Shaping a minibinder against a TetR family regulator

A tyrosine sits on one of the target's helices, with a greasy phenylalanine on one side and a charged arginine on the other. The target is a TetR family transcriptional regulator from Actinomycetes, and the binder is a helical protein of 67 residues. All structures and outcomes here are computed predictions, untested by experiment.

Target sequence: MRSRARIMAATVRLIEDDGFAAVTVASVAREAGVTRQTVYSNFGTLTDLVSETMTTTVFEAYEAVRERTDAAPTARAFVVELVVAARAVLRDRPVLAALLRPDPHNPVFEADMMQRAVPAARLALTPILERSPGLARHLDEITEMLVRFALSLLLFDSDLIATDEGLRDLVDRWLGQTVTLLDT

Starting binder: SLSKEEREAKFLSFFLAYLINDEEVQKAAEEWAEKYPGDIGSEEARKELVDIWKKQLKKKYGITDDE

Computed backbone of the complex, before any changes:
């Protein structure tokens, strides 16, 4: 019986549709088509259920992006695919996109969003050095531009980037080509 | 330089800190990444990451085990 997977999927749907406040053992059981006892026997507590669900979601998102970027043969292709894969993963998992929303009680979240994103982005970009070691002296600059590009492109949609192909073309033209030009 | 596993651990810690935007969670995530750089996929490492989420659920979203 695959009750754990059904219960976690139900939990994700409730968060996406109704927010964290809507999540109770009763609502999860109803959404999953199981009893409350089944929820308790699979996860123990509500906080364990929600915590494991979110951790699983983050790991799945990370693995999905990594799988696509690992396949990229060049630093140029890697950088482009990192942006495209990240957007695809966020579109597939609205619960993660909801976590990226600014705290309405702390509007300065947007003001320091760049600085908080840079450490993760730099680590995500490090594999380009395996592909093109000459980029090492430019890694900070590439990271800066990647974060600025990705934050804008992931937060604001348009007809030009509505499809993954459109997004890929734009990112390749404006960021990917620059990565190649910096590779000396 | 960092191994692949060390990069993955640090990436996940910073990504979690970015998503939650809470100073205490950021410190916990960084400590988690330093503790498990070579074994991020272990059951113990994943369980500790779950515990970081539990603290955030109670603090930020009011989700508790009380009925």
């Amino acid at each position: 019986m695959r009750s754990r997977a059904r219960i976690m999927a139900a939990t994700v749907r409730l968060i996406e549709d109704d927010g964290f406040a809507a999540v109770t053992v009763a609502s999860v059981a109803r959404e999953a088509g199981v009893t409350r006892q089944t929820v308790y026997s699979n996860f123990g507590t509500l906080t364990d259920l929600v915590s494991e669900t979110m951790t699983t979601t983050v790991f799945e998102a990370y693995e999905a992006v990594r799988e696509r970027t690992d396949a990229a043969p060049t630093a140029r292709a890697f950088v482009v695919e990192l942006v495209v894969a990240a957007r695809a993963v966020l579109r597939d998992r609205p619960v993660l996109a909801a976590l990226l929303r600014p705290d309405p009680h702390n509007p300065v979240f947007e003001a320091d969003m760049m600085q908080r994103a840079v450490p993760a982005a730099r680590l995500a970009l490090t594999p380009i050095l395996e592909r093109s070691p000459g980029l090492a002296r430019h890694l900070d600059e590439i990271t800066e531009m990647l974060v600025r590009f990705a934050l804008s492109l992931l937060l604001f949609d348009s007809d030009l980037i509505a499809t993954d192909e459109g997004l890929r073309d734009l990112v390749d033209r404006w960021l990917g080509q620059t990565v190649t030009l910096l590779d000396t | 330089s960092l191994s692949k596993e060390e990069r993955e651990a640090k990436f996940l810690s910073f990504f979690l800190a970015y998503l939650i935007n809470d100073e205490e969670v950021q410190k916990a995530a960084e400590e988690w990444a330093e503790k498990y750089p070579g074994d991020i996929g272990s059951e113990e490492a994943r369980k500790e990451l779950v515990d970081i989420w539990k603290k955030q659920l109670k603090k930020k979203y009011g989700i508790t085990d009380d009925e």

That tyrosine is the target's Tyr62, flanked by Phe59 and Arg66. The binder's first helix lies against it, while the third helix and tail run along the target from Phe59 back to Thr45. Every replacement is made in the binder, and each candidate is built from and compared with the running best, initially the starting design.

Could leucines in place of Lys10 and Lys54 weaken the interaction? Yes, the prediction is weaker binding, and the pair is dropped. Lys10 rests on the target's Leu123, while Lys54, on the third helix, touches its Thr47 and forms a salt bridge with its Asp48. Leucine cannot supply that charge, a plausible cost, but the candidate's placement is too uncertain to show new contacts.

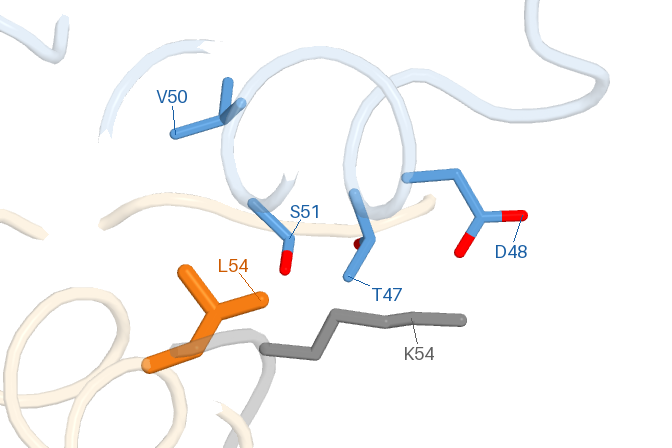
Leucine in place of Lys54 near the target's Thr47, Asp48 and Ser51, with the old side chain gray, the new one orange and target residues blue. Throughout, dashed lines are the polar contacts of just the one model drawn; a bond that most other predictions lack is treated as absent in the text.

Would you expect aspartate in place of Lys4 and glutamate in place of Arg46 to help the binder engage? No, they should hinder it, and neither is kept. Lys4 sits near the target's equally positive Arg66, so reversing its charge looks attractive. Arg46, however, lies against the target's Phe59, which a shorter, negative side chain may suit poorly. No reliable binding arrangement emerges to separate these effects.

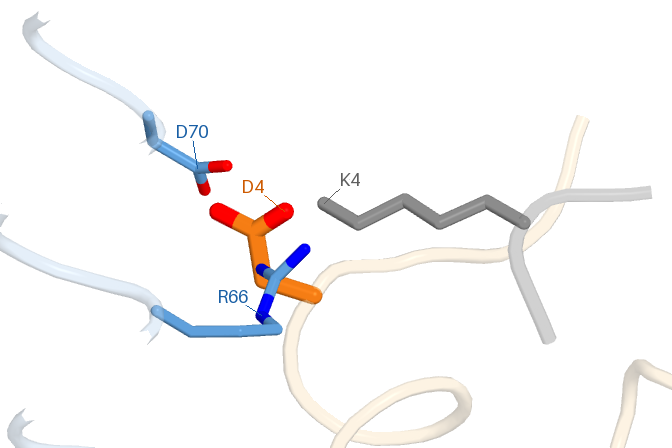
Aspartate in place of Lys4 near the target's Arg66 and Asp70, with the candidate laid onto the earlier design's pose.

What is the expected outcome of valine in place of Glu8 and tyrosine in place of Phe11? Probably diminished binding, so the running best stands. Glu8 hydrogen-bonds to the target's Tyr62 and pairs with its Arg66, and Phe11 nestles among its Tyr62, Ala120 and Ala124. Valine cannot make those polar bonds, and a hydroxyl may crowd the alanines, though the model cannot position this candidate with confidence.

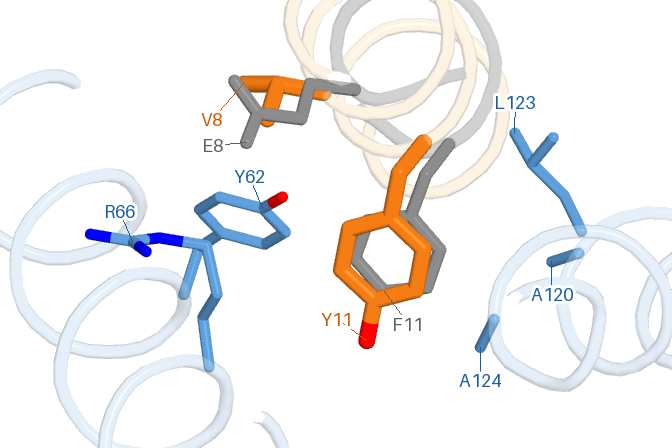
Valine in place of Glu8 and tyrosine in place of Phe11 beside the target's Tyr62, Arg66, Ala120 and Ala124.

Could histidine in place of Lys58 weaken the interaction? Unlikely; predicted binding stays similar, and lysine remains. Lys58 only grazes the target's Thr47, and histidine makes no lasting contact. Elsewhere, the binder's Ile40 gains contact with the target's Phe59, while its Trp53 and Asp65 lose hydrogen bonds, with no evident net effect.

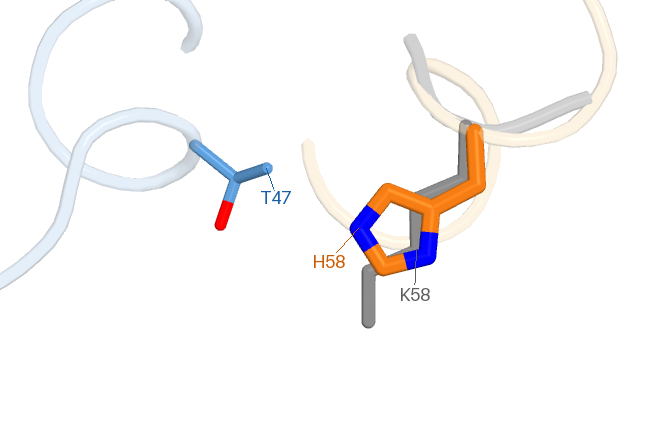
Histidine in place of Lys58 near the target's Thr47.

Would tyrosine in place of Arg7 and threonine in place of Asp65 help? No, they are predicted to hinder engagement and are set aside. Arg7 forms a salt bridge with the target's Glu130. Asp65, in the tail, hydrogen-bonds to the target's Thr45 and Thr47 and the nearby backbone. The candidate has no dependable placement, and losing either charged anchor could be responsible.

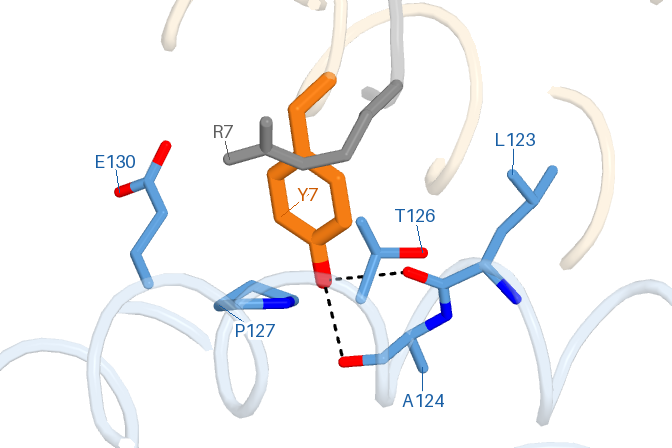
Tyrosine in place of Arg7 near the target's Thr126, Pro127 and Glu130.

What should come of arginine in place of Glu67? Probably unchanged binding in the model, so glutamate stays. This terminal residue brushes the target's Val25 and Tyr40, and arginine brushes its Thr24 and Val25. Such light contact may explain why reversing the charge matters little.

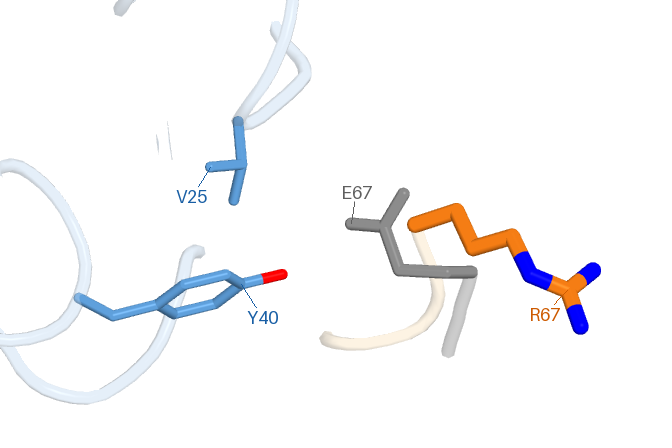
Arginine in place of Glu67 near the target's Val25 and Tyr40.

Could tyrosine in place of Gly41 and methionine in place of Trp53 weaken the interaction? Unlikely; they are predicted to strengthen it, and both enter the running best. Gly41, in a loop, has no steady contact, whereas tyrosine lies against the target's Phe59 and hydrogen-bonds to its Glu63. Methionine keeps tryptophan's contacts with the target's Ser51 and Met54, gives up a hydrogen bond to Thr55 and reaches Leu99. The added ring, the flexible methionine or both may account for the gain.

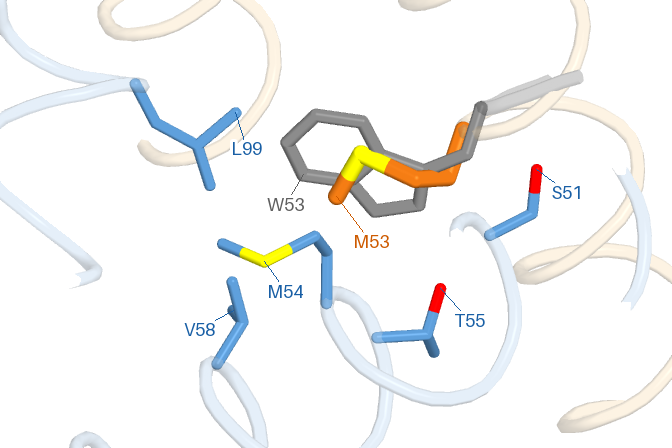
Methionine in place of Trp53 among the target's Ser51, Met54, Thr55 and Leu99.

Would you expect tyrosine in place of Glu8 to help? No, predicted engagement seems unaffected, and Glu8 is retained. The salt bridge to the target's Arg66 disappears, but the ring lies against both that arginine and Tyr62. Packing may compensate for the lost charge pairing.

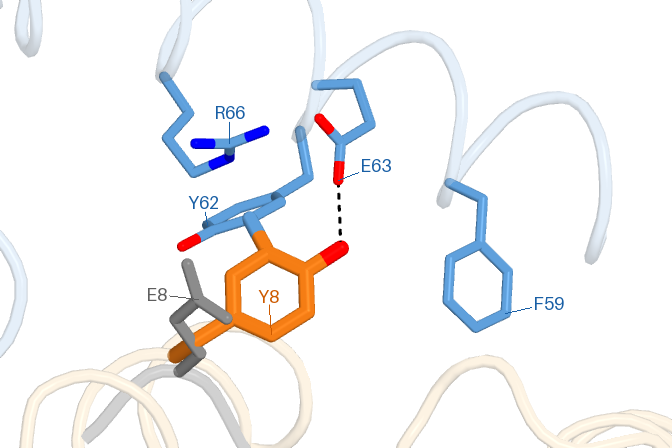
Tyrosine in place of Glu8 beside the target's Tyr62 and Arg66.

What is the expected outcome of glutamate in place of Leu12 and valine in place of Ile40? Probably greatly diminished binding, and both are discarded. Leu12 presses against the target's Phe59 and Tyr62, while Ile40 only skims Phe59. Burying a charge against aromatic rings is the likelier problem, but the pair is untested separately and yields no trustworthy arrangement.

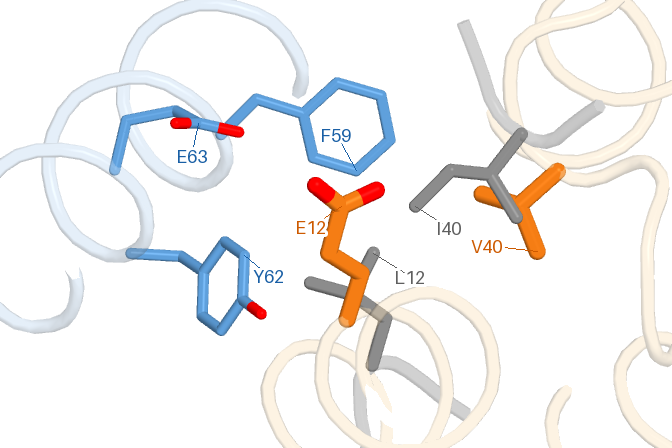
Glutamate in place of Leu12 and valine in place of Ile40 near the target's Phe59, Tyr62 and Glu63.

Could methionine in place of Lys10 weaken the interaction? Unlikely; the model favors it, and it joins the running best. Both side chains rest on the target's Leu123, but methionine offers similar reach without a charge, which probably suits that greasy neighbor. Leucine here came paired with the loss of Lys54, so its own effect remains unknown.

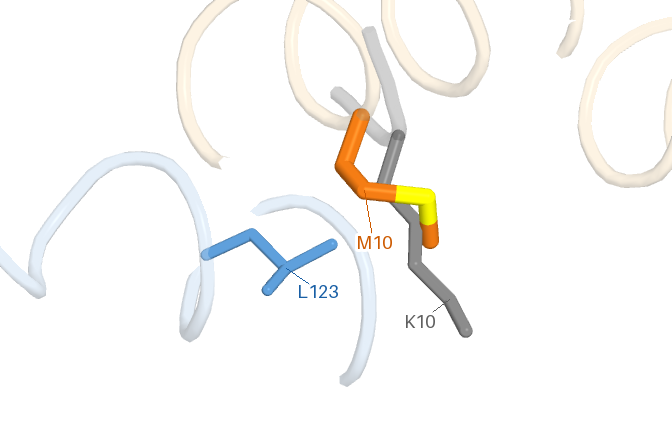
Methionine in place of Lys10 against the target's Leu123.

Would phenylalanine in place of Tyr18 and leucine in place of Ile20 help? No, they should hinder engagement, and this candidate is dropped. On the first helix, Tyr18 touches the target's Ala117, while phenylalanine also reaches its Met113, Arg116 and Leu151. Either residue at position 20 just grazes the target's Leu99. These contacts do not explain the decline.

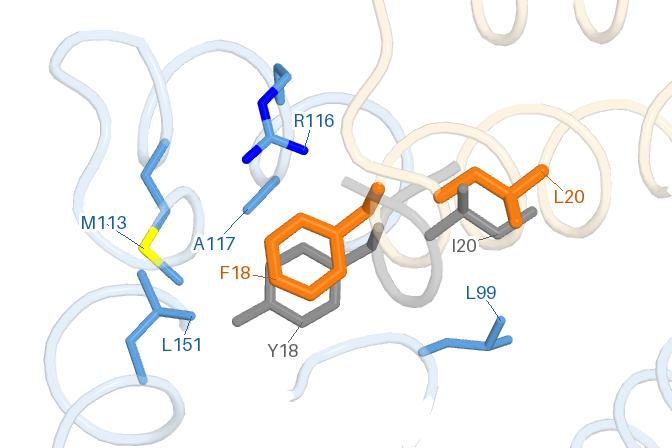
Phenylalanine in place of Tyr18 and leucine in place of Ile20 near the target's Leu99, Met113, Arg116, Ala117 and Leu151.

What do you expect from alanine in place of Ser13 and tyrosine in place of Phe14? Probably improved binding, by the prediction, and both are carried forward. Position 13 has no steady target contact either way, and both rings at position 14 cover the target's Pro119, Ala120 and Leu123. Alanine may steady the first helix, along which Glu8 regains its salt bridge and Tyr18 reaches the target's Leu100.

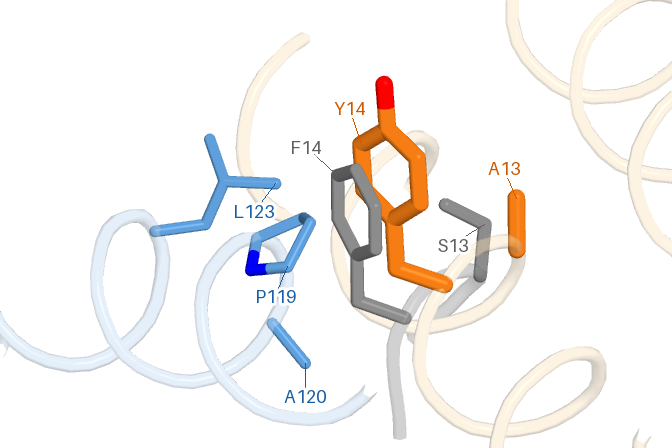
Alanine in place of Ser13 and tyrosine in place of Phe14 near the target's Pro119, Ala120 and Leu123.

Could glycine in place of Tyr41 and phenylalanine in place of Met53 weaken the interaction? Yes, predicted binding falls sharply, so Tyr41 and Met53 stay. Glycine gives up the contacts with the target's Phe59 and Glu63, whereas phenylalanine touches the same Ser51, Met54 and Leu99 as methionine. This points toward the missing tyrosine, although a rigid ring at position 53 could also fit less well.

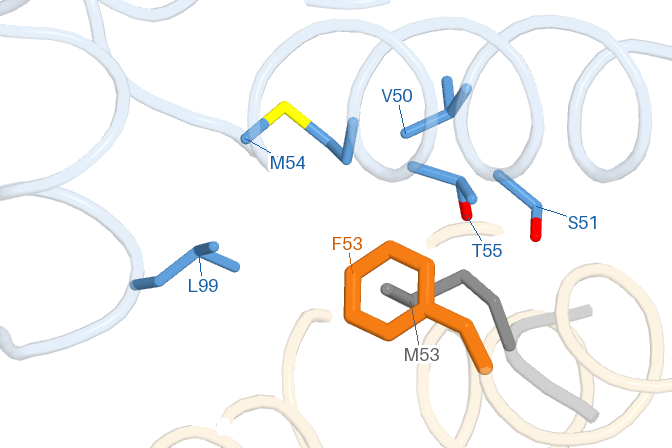
Phenylalanine in place of Met53 among the target's Ser51, Met54 and Leu99.

Would you expect phenylalanine in place of Tyr18, leucine in place of Ile20 and glutamine in place of Glu67 to help? Yes, they should, and all three enter the running best. Phe18 keeps tyrosine's contacts and adds the target's Met113, while Leu20 settles against its Leu99, where isoleucine has no steady contact. Gln67 still touches the target's Thr24 but loses a hydrogen bond to the Val25 backbone. The first two replacements fared worse before, so the difference may lie in Gln67 or in the Ala13 and Tyr14 now present.

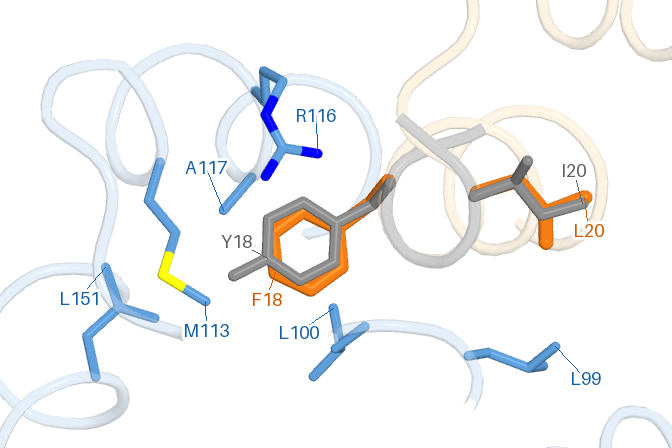
Phenylalanine in place of Tyr18 and leucine in place of Ile20 near the target's Leu99, Leu100, Met113 and Arg116.

What is the expected outcome of alanine in place of Pro37 and asparagine in place of Asp39? Probably improved binding, and both are kept. Neither loop position holds a target contact before or after, so contacts offer no explanation. The pair might help the loop present Tyr41.

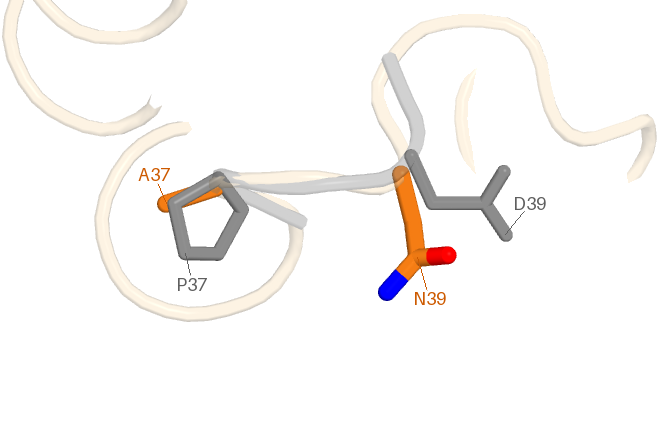
Alanine in place of Pro37 and asparagine in place of Asp39, with no target residue close enough to draw.

Could phenylalanine in place of Tyr14 weaken the interaction? Unlikely; it should stay similar, and Tyr14 remains. Both rings cover the target's Pro119, Ala120 and Leu123, though the binder's Glu8 loses its salt bridge. The hydroxyl seems dispensable, hinting that Ala13 contributed to the earlier gain.

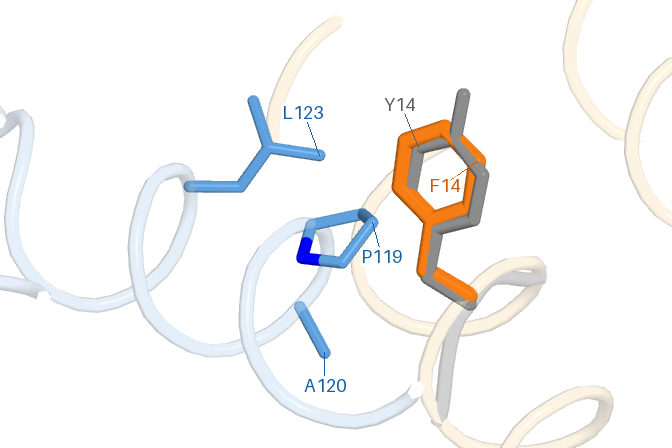
Phenylalanine in place of Tyr14 against the target's Pro119, Ala120 and Leu123.

The best design overall carries Met10, Ala13, Tyr14, Phe18, Leu20, Ala37, Asn39, Tyr41, Met53 and Gln67. It is predicted to bind far better than the starting design, with a confidently modelled interface.

Final binder: SLSKEEREAMFLAYFLAFLLNDEEVQKAAEEWAEKYAGNIYSEEARKELVDIMKKQLKKKYGITDDQ

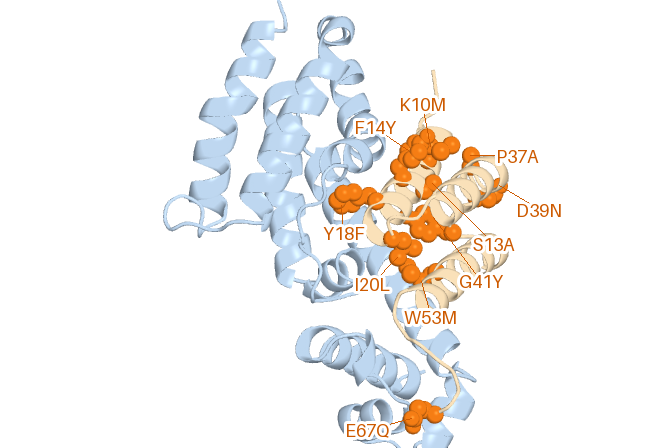
The whole final complex, with the target pale blue, the binder pale orange and side chains that differ from the start as orange spheres.

The predictions favor a largely hydrophobic first helix: methionine at position 10 for the target's Leu123, phenylalanine at 11 and leucine at 12 around its Tyr62, and either aromatic ring at 14 over its Pro119. Phe18 and Leu20 suit the target's Leu99 and Leu100 region, though their benefit depends on the surrounding sequence. The favored design also sets Tyr41 against the target's Phe59 and Glu63, and Met53 against its Met54.

Around this core, the predictions favor keeping the binder's Arg7 for the target's Glu130, Lys54 for its Asp48, and Asp65 for its Thr45 and Thr47. Binder positions 8, 58 and 67 tolerate some variation. Although the evidence comes from paired replacements, the predictions argue against stripping those charged anchors, placing a charge at position 12 or removing the tyrosine at 41.